Supplementary note: single-residue edits to a minibinder of an Amycolatopsis anti-sigma factor antagonist

A serine at the start of a helix marks the centre of the site studied here, on an anti-sigma factor antagonist from Amycolatopsis (the chain shown may be one domain of it). Proteins of this family take part in the switching of bacterial sigma factors. The binder was an 86-residue minibinder. All structures and all effects on binding described below were computed from models, and none has been tested at the bench.

Target sequence: MAPRPPLELLRIVSKPAGDGVAEIALTGEIDLSTTPQLDASLNEAFSPPKPKLVLLDMSGVQFLASAGMASLLRARDQARCDGVLLRLCALQQPVRRSLSLIGLDHELVIRESVEVARQDWVGEVS
Starting binder sequence: MRSLFKALLLLVRKLAERAEEYKRPPNSEELREILVEAFPDYDGIEIEGLSEGTYTFTVGDVRIEAIFTRNGDKYDVDFRISEKED

The serine is target Ser66. Beside it lay an acidic loop residue, Asp31, and a nonpolar surface that included Met69, Leu73, Leu101 and Ile102, with Arg97 at one side. In the starting model, the binder met this site with helix 1, through Leu4 and Phe5, and with strand 4, through residues 76 to 83. Each mutant below carried one edit and was compared with the best design so far.

The first mutant carried p.Asp78Trp, in strand 4 of the binder. Binding-wise, the p.Asp78Trp variant was predicted to be severely impaired, and it was set aside. Asp78 had hydrogen-bonded through its side chain to the backbone of target Leu32, Ser66 and Ala67 and to Ser66 itself, despite lying near the like-charged Asp31. With tryptophan, the model gave no reliable placement, so no new contacts can be read. Probably a bulky, largely nonpolar ring could not replace a small acid in this polar setting.

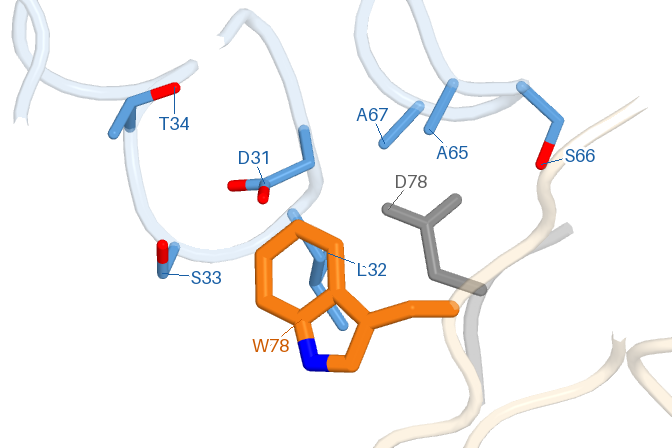
Close-up of p.Asp78Trp laid onto the earlier design's pose, with the old side chain in gray, the new one in orange and target residues including Asp31, Leu32, Ser66 and Ala67 in blue. Each close-up shows one of several predicted models, with close polar atoms joined by dashes; only those that persist from model to model count as bonds in the text.

The next mutant carried p.Arg80Tyr, also in strand 4. Note: p.Arg80Tyr was expected to strengthen the complex with the target, and it became the best design so far. Arg80 had formed salt bridges with target Glu29 and Asp31 and packed against Phe63. Tyr80 gave up those charge pairs and lay against Phe63, Leu64 and Ala65, while binder Ile81 gained contact with Leu101. The likely reason is that an aromatic ring suited this largely nonpolar patch better than a charged chain.

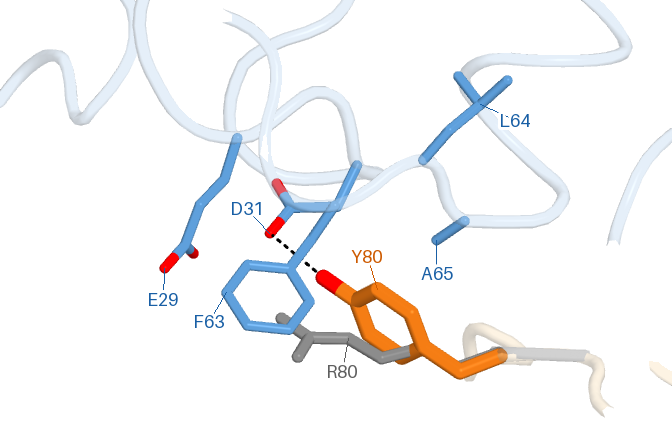
Close-up of p.Arg80Tyr with target residues Glu29, Asp31, Phe63, Leu64 and Ala65.

Another strand 4 mutant carried p.Ser82Ala. p.Ser82Ala was, by prediction, a large loss for binding, and the best design so far stood. Ser82 had only grazed target Leu101, and Ala82 did the same. The contacts therefore do not explain the size of the drop.

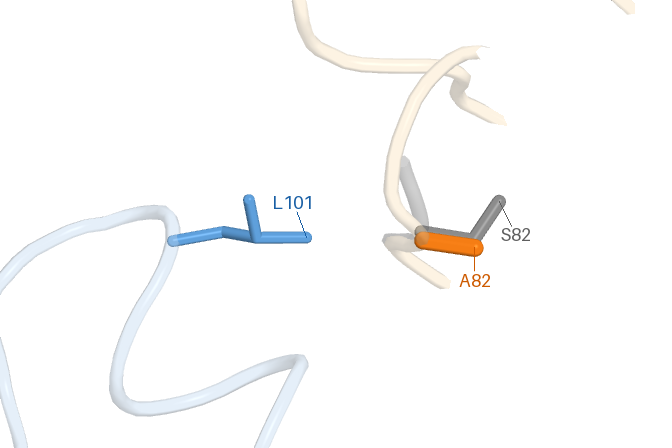
Close-up of p.Ser82Ala with target residue Leu101.

The following mutant carried p.Ile81Thr, one position earlier in the strand. Binding-wise, the p.Ile81Thr variant was predicted to be impaired, and it was not kept. Ile81 had packed against target Met69, Leu101 and Ile102. Thr81 kept only Ile102 and added hydrogen bonds with Ser98, one from its own backbone and one from its side chain to the Ser98 backbone. It seems that the new polar contacts did not repay the lost nonpolar ones.

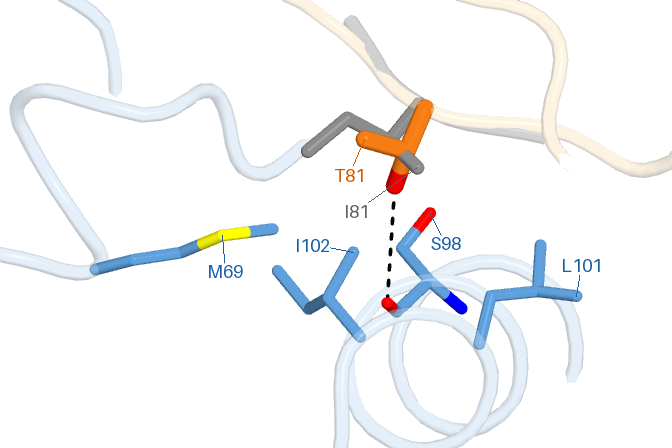
Close-up of p.Ile81Thr with target residues Met69, Ser98, Leu101 and Ile102.

In helix 1, a mutant carried p.Phe5Trp. Note: p.Phe5Trp was expected to strengthen the complex with the target, and it was carried forward as the best design so far. Both side chains packed against the same target residues: Ser66, Met69, Ala70, Leu73, Ile102 and Leu104. The contact list thus does not separate them, though tryptophan's larger aromatic surface may have filled this mostly nonpolar site more fully.

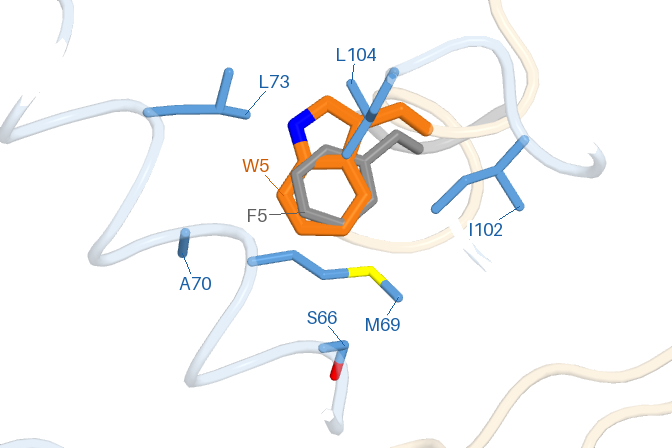
Close-up of p.Phe5Trp with target residues Ser66, Met69, Ala70, Leu73, Ile102 and Leu104.

The same position was then changed again, in a mutant with p.Trp5Ser. p.Trp5Ser was, by prediction, a large loss for binding, so Trp5 stayed. Ser5 retained packing only on target Ile102 and Leu104, plus a backbone-to-backbone hydrogen bond with Ile102. Contact with Ser66, Met69, Ala70 and Leu73 vanished. Binder Leu8 gained Ile102, while Tyr80 lost Leu64. A small polar side chain probably left too much of the nonpolar surface uncovered.

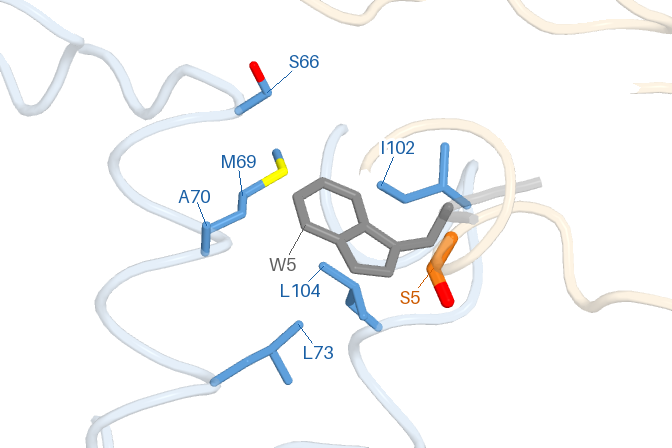
Close-up of p.Trp5Ser with target residues Ser66, Met69, Ala70, Leu73, Ile102 and Leu104.

Near the end of strand 4, a mutant carried p.Glu83Phe. Binding-wise, the p.Glu83Phe variant was predicted to be severely impaired, and the edit was dropped. Glu83 had formed a salt bridge with target Arg97. Phe83 instead packed against Arg97 and Leu101, and binder Leu8 gained contact with Ile102. More packing did not help here, which suggests that a bulky aromatic was poorly suited to this position.

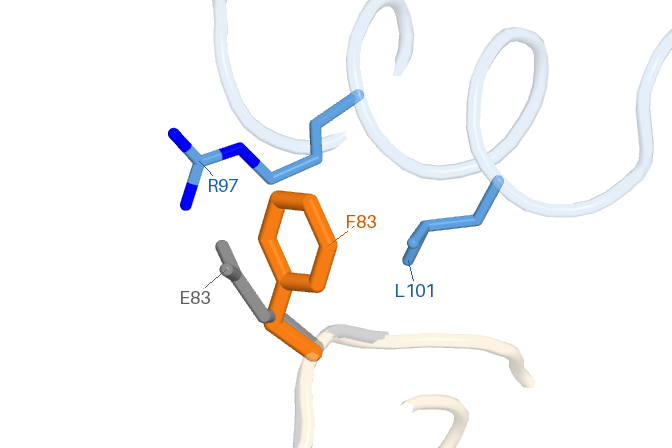
Close-up of p.Glu83Phe with target residues Arg97 and Leu101.

Position 82 returned in a mutant with p.Ser82Val. Note: p.Ser82Val was expected to weaken the complex with the target, and Ser82 was retained. Like serine, Val82 made only marginal contact with target Leu101. Elsewhere in the binder, Leu8 gained Ile102, but Tyr80 lost Leu64 and Ile81 lost Leu101. Those losses may have contributed; the edited residue's own contacts do not account for the result.

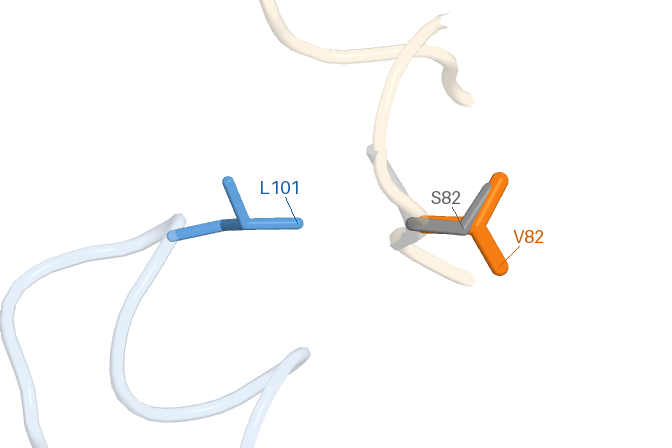
Close-up of p.Ser82Val with target residue Leu101.

A further strand 4 mutant carried p.Val77Leu. p.Val77Leu was, by prediction, a loss for binding, and the best design so far was unchanged. Both Val77 and Leu77 made no more than a glancing contact with target Leu32, so the interface offers no explanation.

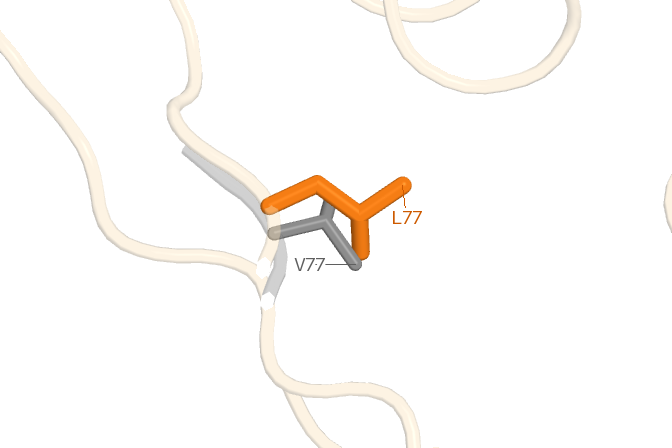
Close-up of p.Val77Leu, where no target residue lies close enough to be drawn.

Next came a mutant with p.Ile81Leu. Binding-wise, the p.Ile81Leu variant was predicted to be impaired, and Ile81 was kept. Leu81 still packed against target Met69 and Ile102 but no longer reached Leu101. Because the two side chains are equally nonpolar and alike in size, the difference may lie in their shape.

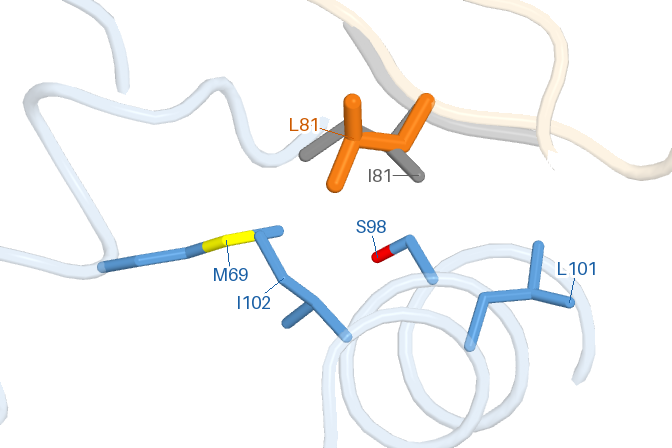
Close-up of p.Ile81Leu with target residues Met69, Ser98, Leu101 and Ile102.

Position 78 was revisited in a mutant with p.Asp78Arg. Note: p.Asp78Arg was expected to weaken the complex with the target greatly, and the edit was discarded. Arg78 formed salt bridges with target Glu29 and Asp31 and packed on Phe63, but the hydrogen bonds of Asp78 to Leu32, Ser66 and Ala67 were gone. The whole pose moved: binder Trp5 left Ser66, Met69 and Ala70 for Gly103 and Glu107, and Leu9 reached Ser66. Favorable charge pairing apparently did not make up for the lost hydrogen bonds and the shift.

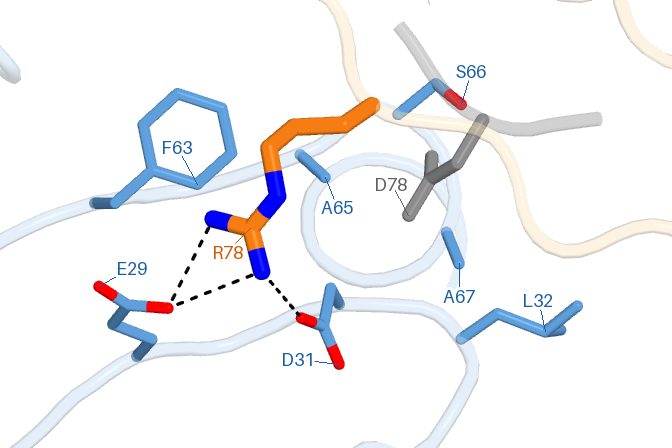
Close-up of p.Asp78Arg with target residues including Glu29, Asp31, Phe63, Ser66 and Ala67.

Another mutant at position 81 carried p.Ile81Val. p.Ile81Val was, by prediction, binding-neutral, and the best design so far remained in place. Val81 packed only against target Leu101, losing Met69 and Ile102. Binder Asp78 was also no longer close to the like-charged Asp31, which may have offset part of that loss.

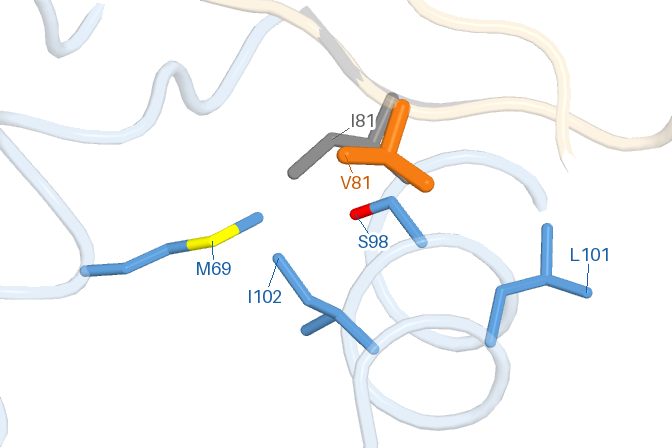
Close-up of p.Ile81Val with target residues Met69, Ser98, Leu101 and Ile102.

A mutant with p.Glu83Ala followed. Binding-wise, the p.Glu83Ala variant was predicted to be essentially unchanged, and it did not replace the best design so far. The salt bridge with target Arg97 disappeared, leaving only faint contact with Arg97 and Leu101. The charge pair thus seemed to contribute little, and the poor result with phenylalanine probably came from its bulk more than from the missing charge.

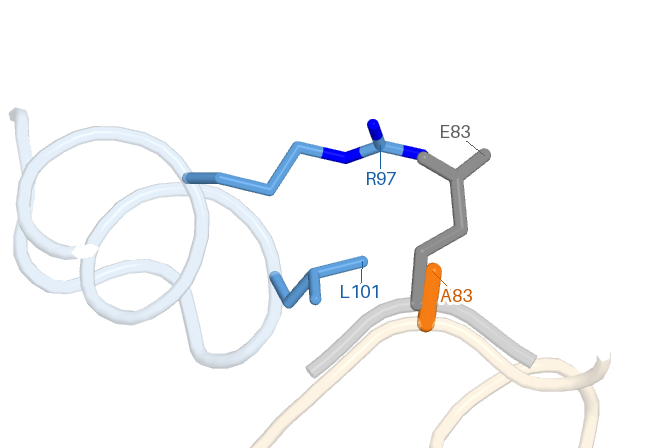
Close-up of p.Glu83Ala with target residues Arg97 and Leu101.

Back in helix 1, a mutant carried p.Leu4Phe. Note: p.Leu4Phe was expected to strengthen the complex with the target, and it became the best design so far. Leu4 and Phe4 both packed on target Ile102. Around them, binder Leu8 gained Ile102, Leu9 gained Ser66, and Trp5 exchanged Ser66, Met69 and Ala70 for Glu107. A larger aromatic side chain against Ile102 may have helped, along with this rearrangement.

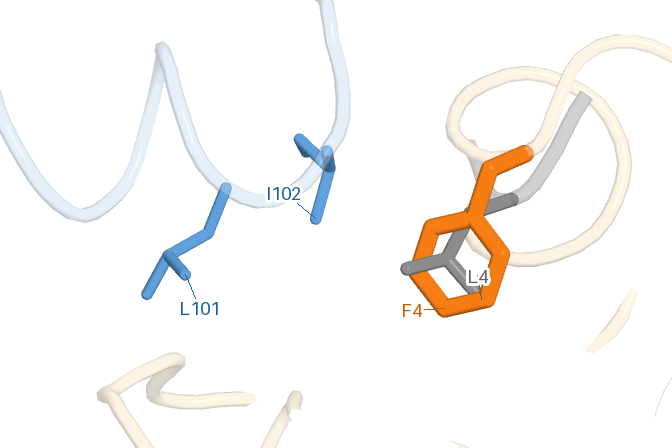
Close-up of p.Leu4Phe with target residues Leu101 and Ile102.

In this new background, a mutant again carried p.Ile81Val. p.Ile81Val was, by prediction, a loss for binding this time, and Ile81 stayed. Val81 packed on target Leu101 and Ile102, whereas Ile81 had packed on Met69 and Ile102. Binder Trp5 regained Met69 and Ala70 but lost Glu107, Tyr80 gained Leu64, and Leu9 lost Ser66. The contacts do not settle why valine was tolerated before and not here.

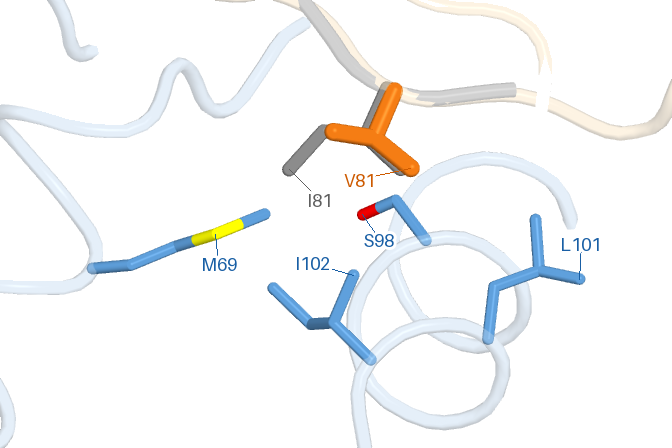
Close-up of p.Ile81Val, in the design carrying Phe4, with target residues Met69, Ser98, Leu101 and Ile102.

A mutant in helix 2 carried p.Glu30Asp. Binding-wise, the p.Glu30Asp variant was predicted to be impaired, and it was not adopted. Neither side chain held a steady contact with the target. Binder Trp5 regained Ser66, Met69 and Ala70 but lost Glu107, Leu9 lost Ser66, and Ile81 lost Met69. How so distant an edit caused the drop is not evident from the contacts.

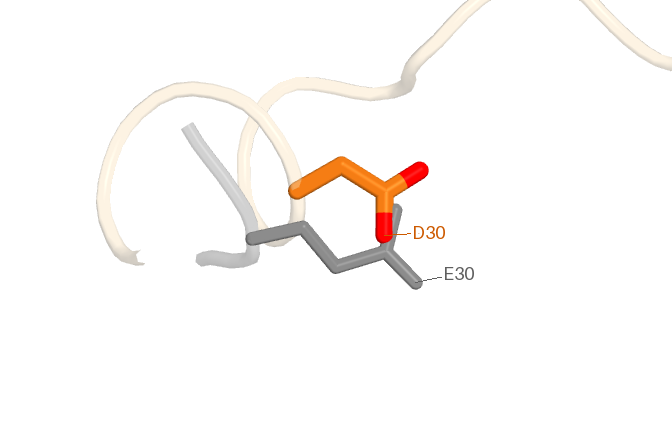
Close-up of p.Glu30Asp, where no target residue lies close enough to be drawn.

The overall best was therefore the design carrying p.Leu4Phe, p.Phe5Trp and p.Arg80Tyr, predicted to bind far better than the starting design. In its model, Tyr80 packed on target Ala65 and also hydrogen-bonded to Asp31.

Final binder sequence: MRSFWKALLLLVRKLAERAEEYKRPPNSEELREILVEAFPDYDGIEIEGLSEGTYTFTVGDVRIEAIFTRNGDKYDVDFYISEKED

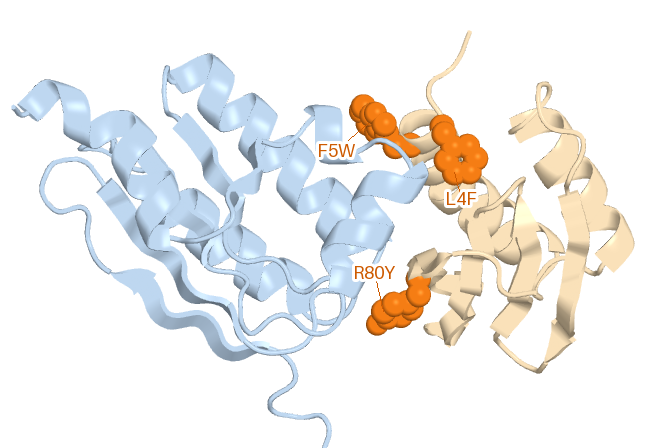
The whole final complex, with the target in pale blue, the binder in pale orange and the side chains that differ from the start as orange spheres.

Taken together, the predictions favored a binder that covered the nonpolar surface around target Met69, Leu73, Ile102 and Leu104 with large aromatic side chains from helix 1: tryptophan over phenylalanine at position 5, with serine much worse, and phenylalanine over leucine at position 4. At position 80, beside target Phe63 and Ala65, they favored tyrosine over arginine. At position 78, they favored a small acid able to hydrogen-bond around Ser66; both tryptophan and arginine were strongly disfavored, even though arginine paired with target acids. Position 81 called for a nonpolar side chain, with isoleucine the safest choice: threonine and leucine were worse, and valine was neutral in one background and worse in another. Position 83 accepted glutamate or alanine but not phenylalanine. The predictions also advised against replacing Ser82 with alanine or valine, Val77 with leucine, or Glu30 with aspartate, although the contacts gave no clear reason for these preferences.